The target was an ABM domain-containing protein.

Target sequence: MPVTVTLELRIKPEAVGAARDVLGRALQDTRAFDGNLGTDVLVDEDDEAHWLIYELWDTVEHDEAYRSFRAGPGRITELPPLLAAPPVKIRYTTTDI

Starting binder: EPEYTPRQQIIVDLVEEGKPEAFGFGDAEDLELFKESQFEYVDGMSDEEFEETVEEWREILSR

This is the structural model for those sequences.
Amino acid sequence: MPVTVTLELRIKPEAVGAARDVLGRALQDTRAFDGNLGTDVLVDEDDEAHWLIYELWDTVEHDEAYRSFRAGPGRITELPPLLAAPPVKIRYTTTDI
Amino acid sequence: EPEYTPRQQIIVDLVEEGKPEAFGFGDAEDLELFKESQFEYVDGMSDEEFEETVEEWREILSR
């Protein structure tokens, strides 16, 4: 069953440029990762430092394999220092309404 | 163990209250990197900005 993952980021205002560079490189790996069906970065029109990463995964297992990659060899060590608040990650399933 | 400023101590306590998943991090190493990066950032804020930051973090923890 496909799943959607959102990762809400609040970036330090002075770090928005650095965050674009870091995620620009890291998301190439994300989009190429087995089971990724698409990944978009959405920016709040009223706050350029408020982003939503919108990821679609073929299965929960693919999402979990990707997360393990980021907790090991794929760690994005440059990203956590750029954040002004803890990220919020939510995984959704699709309802048939 | 380094001495923390009053603001830094509040941040450390909030981080220790939450697990990495509660803060949307993949593991404890990411959370540690985030925590360490906050010290100068929060010390440079106005009092109002810091109170809003703490309120936002507590909201995230309550999820």

All structures and changes in binding described here came from a computational model assessing predicted interfaces, and none was measured.

Round 1 applied p.Asp30Ser + p.Leu33Glu + p.Phe34Tyr + p.Ile60Glu to the starting binder, the first incumbent, and ranked far worse. Binder Asp30 had formed a salt bridge with target Arg75, while the other three residues covered a largely nonpolar stretch of the target that included Pro80, Leu83, Pro86 and Val88. The variant could not be placed reliably. Putting carboxylates against that surface was probably costly, though no single substitution could be blamed.

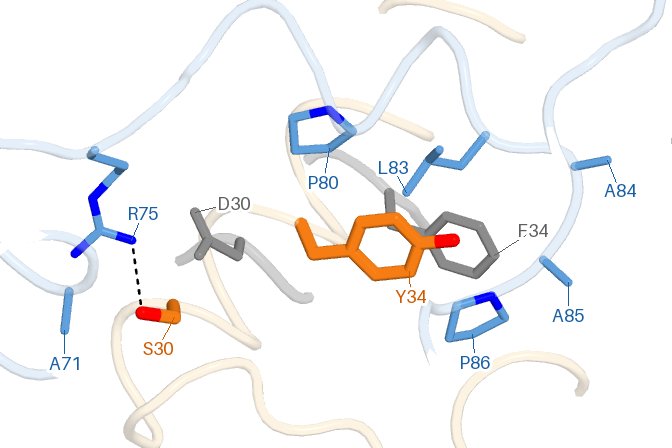
Binder p.Phe34Tyr and p.Asp30Ser near target Arg75, Pro80, Leu83 and Pro86, with old side chains gray, new ones orange and target residues blue. Each close-up shows one of several predicted models, with close polar atoms joined by dashes; only those that persist from model to model count as bonds in the text.

Round 2, p.Leu33Ala + p.Thr53Lys, was predicted to bind worse. Binder Leu33 had rested on target Thr77 and Pro80, whereas the short alanine only grazed the proline. The new lysine donated a hydrogen bond to the backbone of target Ala84, but binder Tyr41 lost its contact with that residue. The added bond apparently did not repay the lost packing.

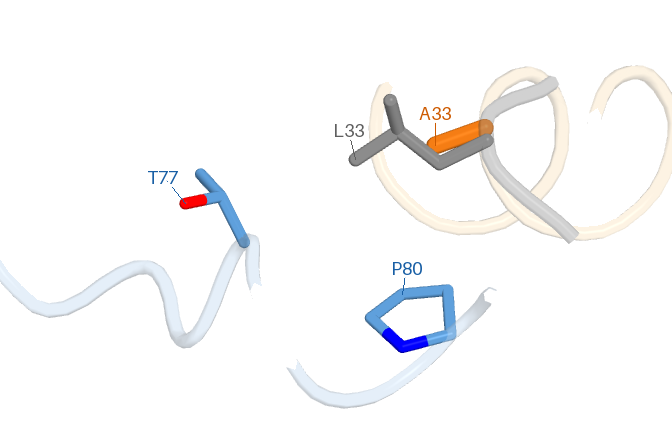
Binder p.Leu33Ala beside target Thr77 and Pro80.

In round 3, p.Ile60Val ranked worse than the incumbent. From the binder's third helix, isoleucine had reached target Pro86 and Val88, but valine, one carbon smaller, reached only Val88. The shorter reach likely explained the cost in this setting, showing that even a conservative substitution could matter.

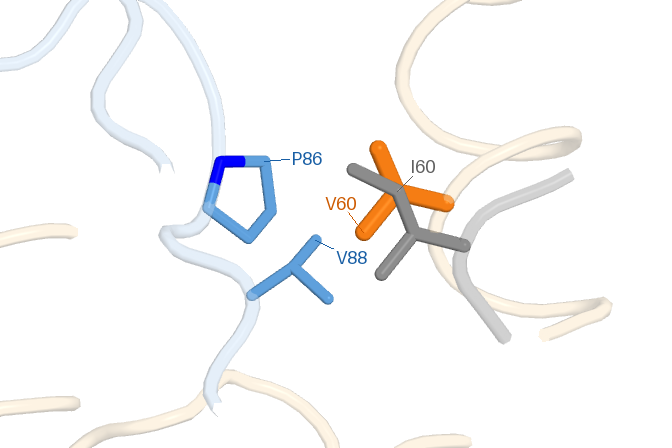
Binder p.Ile60Val with target Pro86 and Val88.

Round 4 tested p.Asp27Gln + p.Tyr41Ser, which was predicted to be deleterious. In the binder's loop, the neutral glutamine traded a salt bridge with target Arg75 for a hydrogen bond to the backbone of target Ala71. Serine gave up the tyrosine's packing against target Lys12 and Ala84, and binder Glu29 and Asp30 also lost some packing. Either substitution could have been responsible.

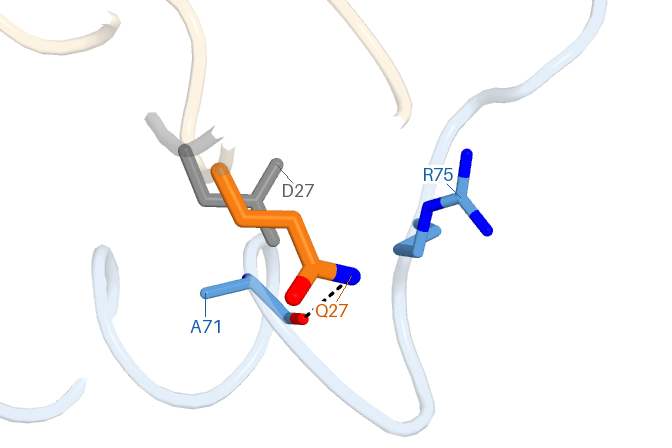
Binder p.Asp27Gln near target Ala71 and Arg75.

With p.Phe34Asp + p.Ser37Asp, the round 5 variant was expected to be a much weaker binder. In the binder's second helix, Phe34 had lain against target Pro80, Leu83, Ala85 and Pro86, and Ser37 had touched target Pro81 and made a backbone hydrogen bond with target Lys12. No dependable arrangement emerged. Burying an aspartate means stripping water from its charge, and this nonpolar patch presumably offered little in return.

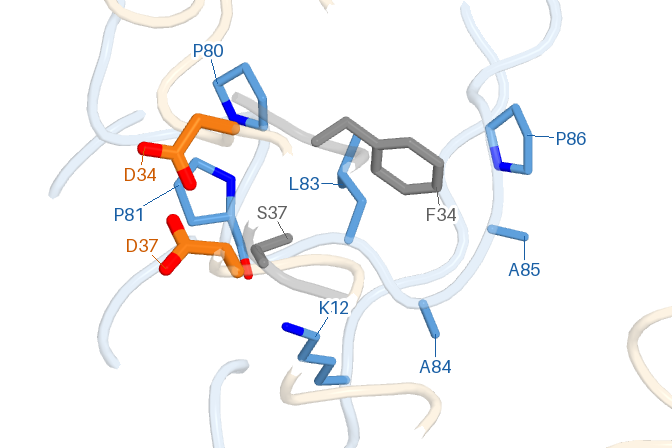
Binder p.Phe34Asp + p.Ser37Asp overlaid on the earlier pose, with target Lys12, Pro80, Pro81 and Pro86.

Round 6 combined p.Gly26Ser + p.Leu33Glu + p.Phe34Tyr + p.Glu56Leu and ranked worse. Binder Glu33 had no lasting contact, and Tyr34 kept only target Pro80 among the phenylalanine's partners. Binder Ser26 gained a hydrogen bond to target Arg75, while Leu56 replaced a salt bridge with packing against target Arg10 and Ala85. The binder's Gln38 moved its hydrogen bonding from target Leu83 to Lys12 and Ala84. New polar contacts again seemed a poor exchange for central packing.

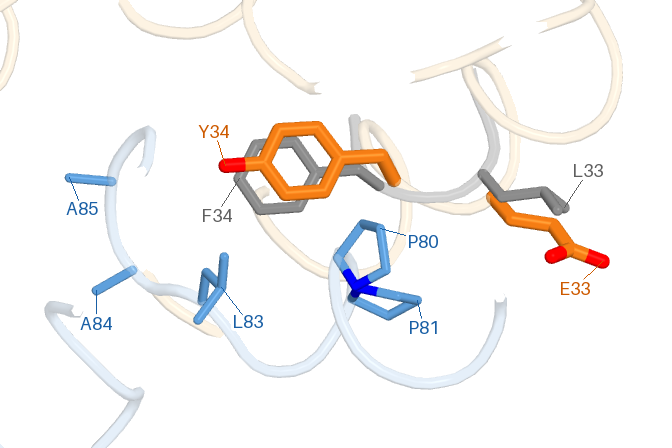
Binder p.Phe34Tyr and p.Leu33Glu near target Pro80, Pro81 and Leu83, with the old binder overlaid on the new pose.

The round 7 substitution, p.Glu56Gln, was predicted to be neutral, and the incumbent stayed. Glutamine still leaned on target Arg10 from the binder's third helix but could not form the salt bridge. Because the two side chains are nearly the same shape, this suggested that the charge contributed little here.

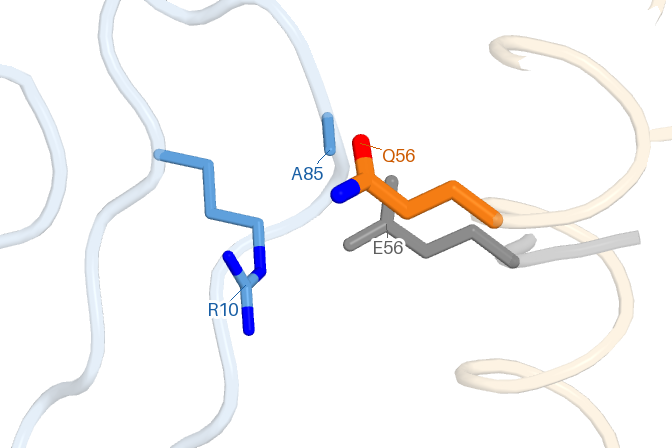
Binder p.Glu56Gln beside target Arg10 and Ala85.

Round 8, p.Asp30Leu + p.Glu32Arg + p.Leu33Ile + p.Ile60Val, ranked about level with the incumbent and was not kept. Binder Leu30 lay against target Arg75, Thr77 and Pro80, and Ile33 added a contact with target Pro81, but binder positions 29 and 30 both lost their salt bridges to Arg75. Binder Arg32 did not engage, and this time Val60 reached both target Pro86 and Val88. Gains and losses may have cancelled.

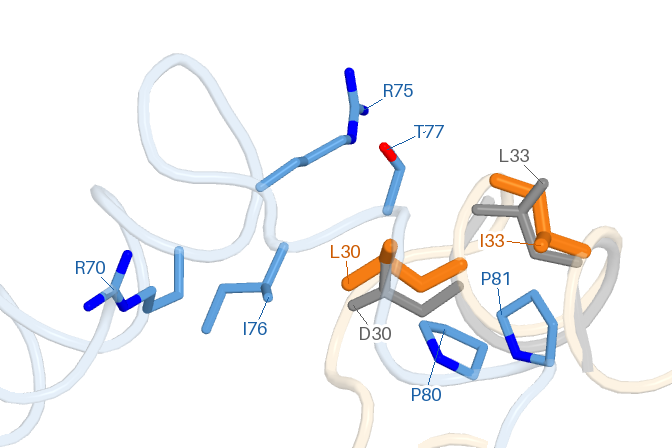
Binder p.Asp30Leu and p.Leu33Ile with target Arg75, Thr77, Pro80 and Pro81.

In round 9, p.Phe23Val + p.Asp27Trp + p.Leu33Asn + p.Phe34Ile was predicted to bind far worse. It removed the aromatic rings of binder positions 23 and 34 from target Pro86, an acidic partner from target Arg75, and a leucine from target Thr77 and Pro80. The resulting complex was too uncertain to interpret, so the damage could not be apportioned.

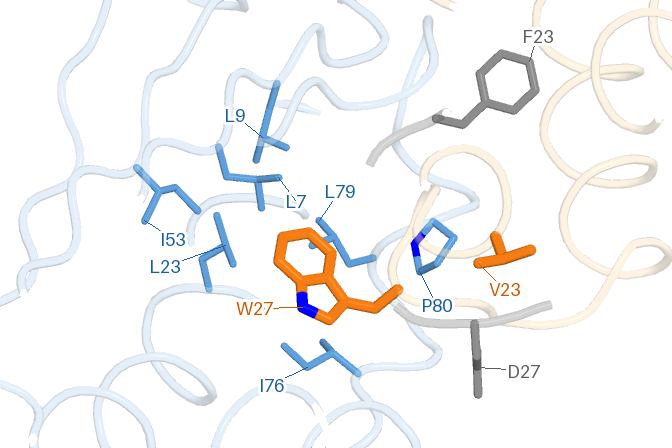
Binder p.Asp27Trp and p.Phe23Val overlaid on the earlier pose, with target Ile76, Leu79 and Pro80.

Round 10 introduced p.Arg63Ile, which ranked better and became the incumbent. The binder's terminal arginine had touched target Val88, whereas isoleucine made no persistent contact, so the contacts did not explain the gain. Removing a positive charge may have suited a site bordered by arginines and lysines, but that remained conjecture.

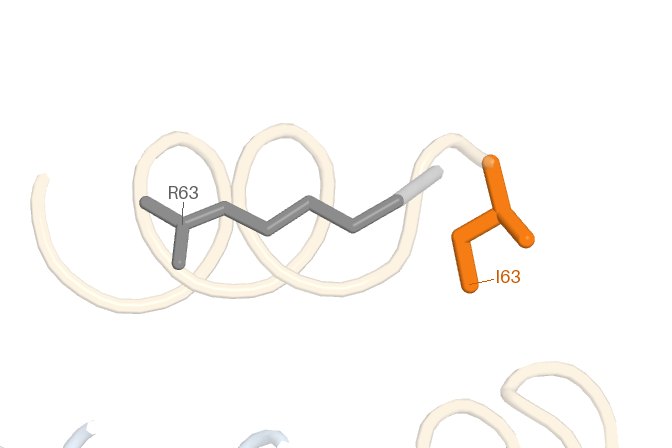
Binder p.Arg63Ile, with the old binder overlaid on the new pose and no target residue near enough to draw.

The round 11 pair, p.Asp30Leu + p.Glu56Leu, was predicted to be beneficial and was carried forward with Ile63. Binder Leu30 gave up the salt bridge to target Arg75 and settled against Arg75, Thr77 and Pro80. Binder Leu56 likewise exchanged a salt bridge for packing against target Arg10. Arginine offers a hydrocarbon stem as well as a charge, and leucine favors helices, so either property could have helped. Neither substitution was tested alone.

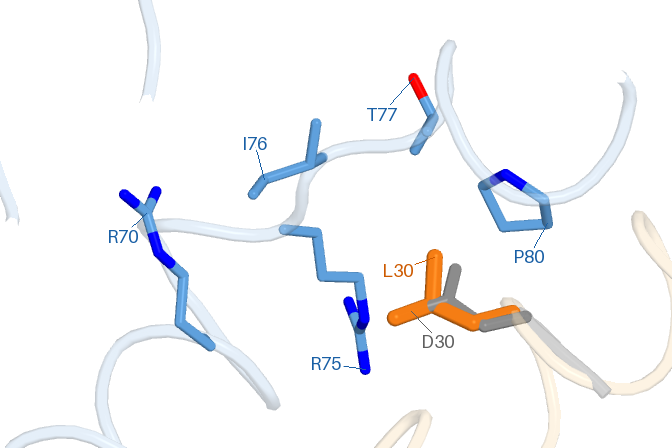
Binder p.Asp30Leu among target Arg75, Thr77 and Pro80.

Round 12 added p.Gly24Pro + p.Ser37Val to the new incumbent and ranked far worse. Binder Gly24 had only brushed target Pro87 and Lys89, while Ser37 sat against target Lys12 and Pro81. The variant's position on the target was unresolved. Proline might have distorted the loop, or the branched valine might have crowded a spot suited to serine.

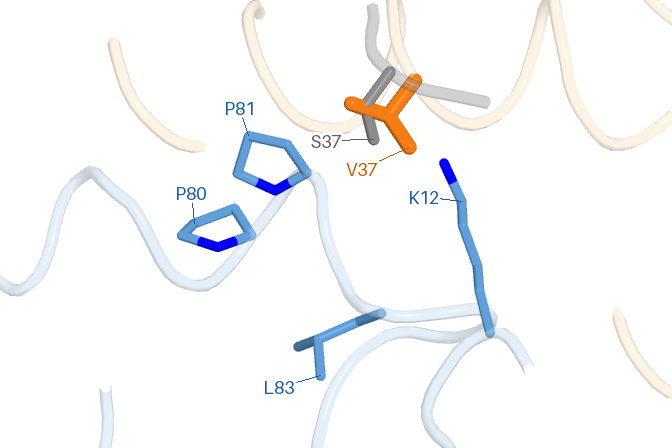
Binder p.Ser37Val near target Lys12, Pro80, Pro81 and Leu83.

For round 13, p.Gly24Asp + p.Tyr41His was predicted to bind about as well as the incumbent, which stayed. Binder Asp24 gained packing and a salt bridge with target Lys89. The smaller ring of binder His41 retained target Lys12 but lost Ala84, and binder Ser37 gained a hydrogen bond to that lysine. A benefit at one position may have masked a cost at the other.

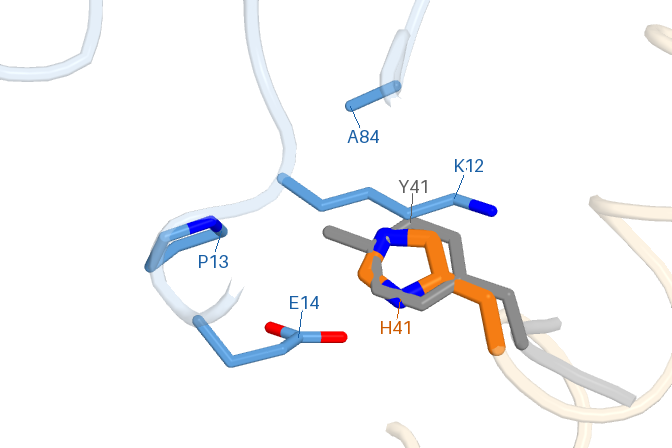
Binder p.Tyr41His with target Lys12, Pro13, Glu14 and Ala84.

Round 14 tried p.Phe23Met + p.Phe25Tyr + p.Leu56Trp + p.Trp57Ile, and the result was expected to be a far weaker binder. The binder's Phe23, Phe25 and Trp57 had together covered target Pro80, Leu83, Ala85, Pro86 and Pro87, with the tryptophan also hydrogen bonding to the backbone of target Ala84. No trustworthy complex was obtained. Disturbing this aromatic set was a plausible cause, although added bulk beside target Arg10 could have contributed.

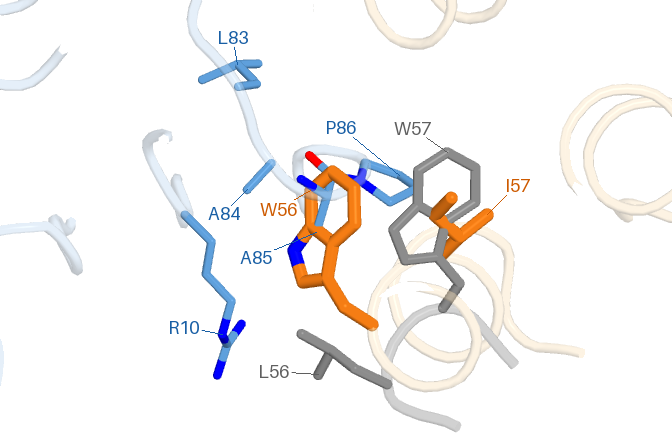
Binder p.Leu56Trp and p.Trp57Ile overlaid on the earlier pose, with target Arg10, Ala84, Ala85 and Pro86.

In round 15, p.Asp27Glu was predicted to be strongly deleterious. The binder's aspartate had both packed against target Arg75 and paired with its charge. Glutamate keeps that charge and adds only a methylene group, yet the variant could not be positioned with confidence. The loop may have depended on aspartate's geometry, but the similarly long glutamine had still allowed a defined complex in round 4, leaving the size of the loss unexplained.

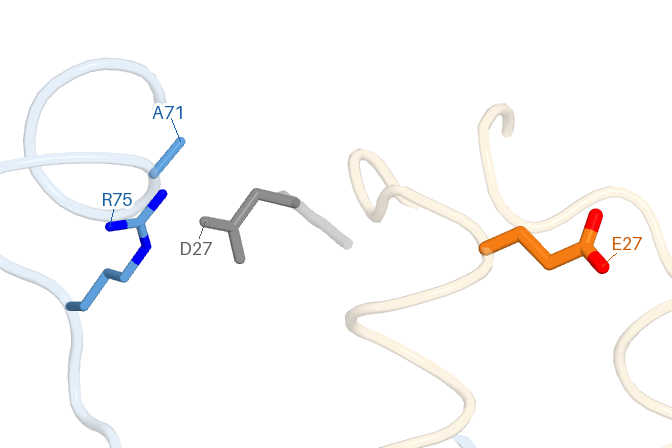
Binder p.Asp27Glu overlaid on the earlier pose, beside target Ala71 and Arg75.

Round 16, p.Ser37Asp + p.Leu56Gln, ranked far worse. Binder Ser37 had contacted target Lys12 and Pro81, and Leu56 target Arg10, but the new contacts could not be established. Since glutamine at position 56 had been tolerated in round 7, suspicion fell mainly on the aspartate. Every variant replacing Ser37 had fared very poorly, although each carried another substitution.

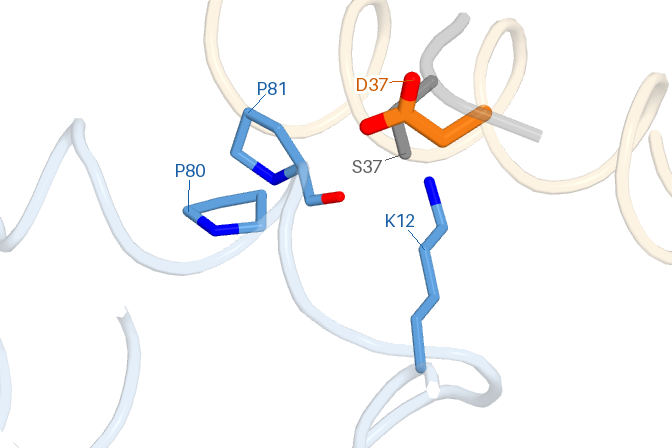
Binder p.Ser37Asp near target Lys12, Pro80 and Pro81.

With p.Phe23Arg alone, the round 17 variant was predicted to bind much worse. Phenylalanine had reached from the binder's loop to target Pro86, and with arginine no convincing binding mode was found. Aromatic faces stack well against proline rings, an interaction that a flexible, charged side chain probably could not replace.

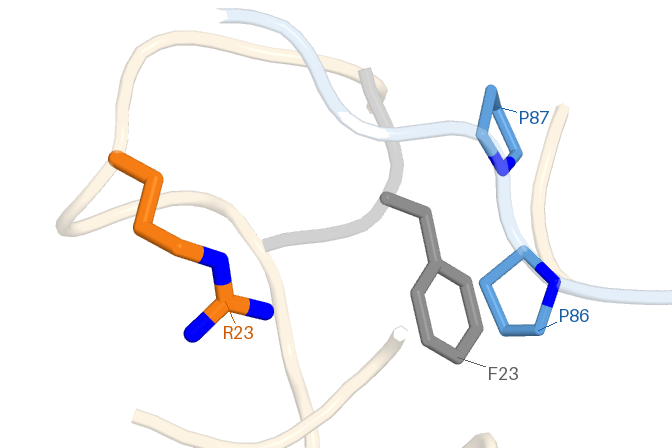
Binder p.Phe23Arg overlaid on the earlier pose, with target Pro86 and Pro87.

Round 18 brought together p.Phe25Leu + p.Asp27Ser + p.Leu33Ile + p.Glu49Gln and ranked far worse. Its placement was too doubtful to reveal new contacts. Binder Glu49 had made no regular contact, and Ile33 had appeared in a neutral combination. The likelier causes were therefore the loss of binder Phe25 from target Pro80, Leu83 and Pro87, or of the salt bridge between binder Asp27 and target Arg75.

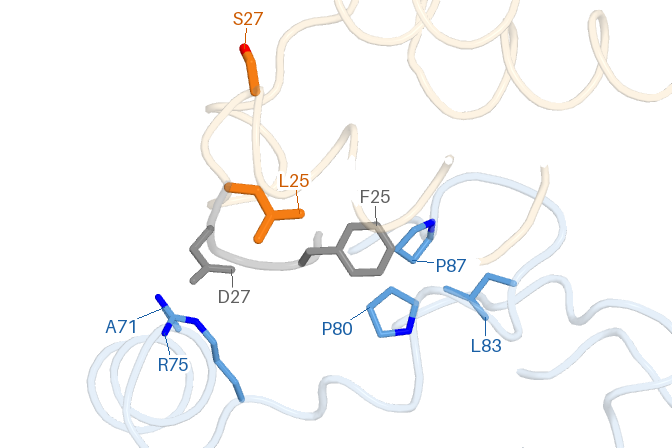
Binder p.Phe25Leu and p.Asp27Ser overlaid on the earlier pose, with target Arg75, Pro80, Leu83 and Pro87.

In round 19, p.Gly18Ala + p.Gly24Asp + p.Leu33Ile + p.Glu55Ala was predicted to bind better and became the incumbent. Binder Asp24 again formed a salt bridge with target Lys89, now with binder Tyr41 retained. Binder Ile33 met target Pro81 where leucine had met Thr77, and binder Leu30 lost its contact with target Arg75. Neither alanine engaged the target consistently. The new charge pair was a plausible contributor, but its effect was not isolated.

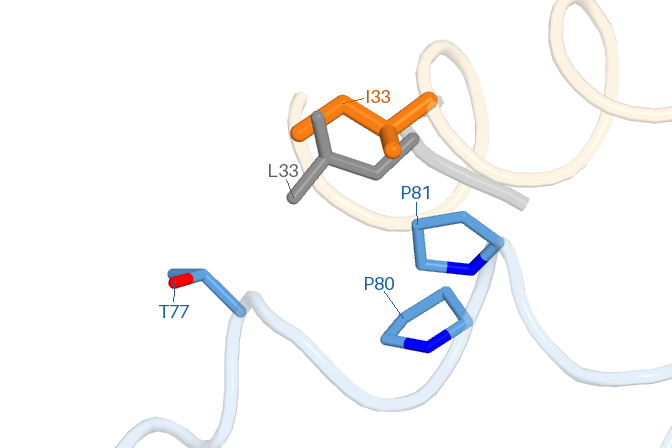
Binder p.Leu33Ile beside target Thr77, Pro80 and Pro81.

That incumbent was the best design overall and ranked far better than the starting binder. It carried p.Gly18Ala + p.Gly24Asp + p.Asp30Leu + p.Leu33Ile + p.Glu55Ala + p.Glu56Leu + p.Arg63Ile.

Final binder: EPEYTPRQQIIVDLVEEAKPEAFDFGDAELLEIFKESQFEYVDGMSDEEFEETVALWREILSI

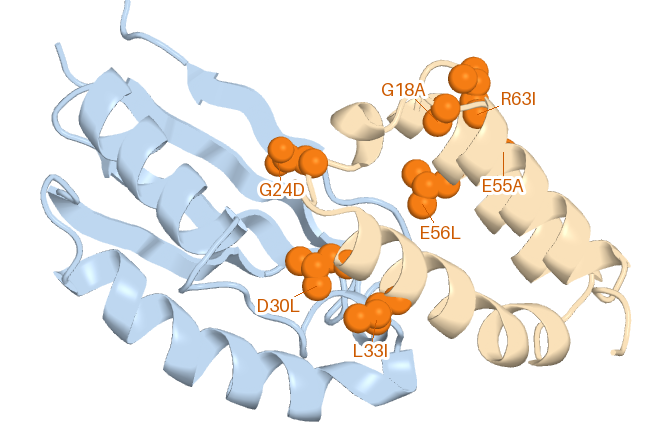
The whole final complex, with the target pale blue, the binder pale orange and side chains that differ from the start as orange spheres.

The predictions favored a binder that covered the target's proline-rich stretch from Pro80 to Val88 with aromatic and aliphatic side chains. Binder Phe23, Phe25, Phe34 and Trp57 formed the center of that cover, though only Phe23 was tested alone. Around them, the preferred binder had leucine at 30 and 56, isoleucine or leucine at 33, isoleucine at 60, a small serine at 37 and a ring at 41. Isoleucine was preferred to arginine at 63, for unclear reasons.

Acidic residues were favored at particular edges, with binder Asp24 facing target Lys89, and binder Asp27 and Glu29 facing target Arg75. Binder Gln38, never varied, hydrogen bonded to the backbone of target Leu83. The salt bridges from binder positions 30 and 56 appeared dispensable. The predictions argued against charged residues at binder positions 23, 33, 34, 37 and 60, against shrinking or adding polarity to the central hydrophobic residues, and against replacing Asp27, even with glutamate.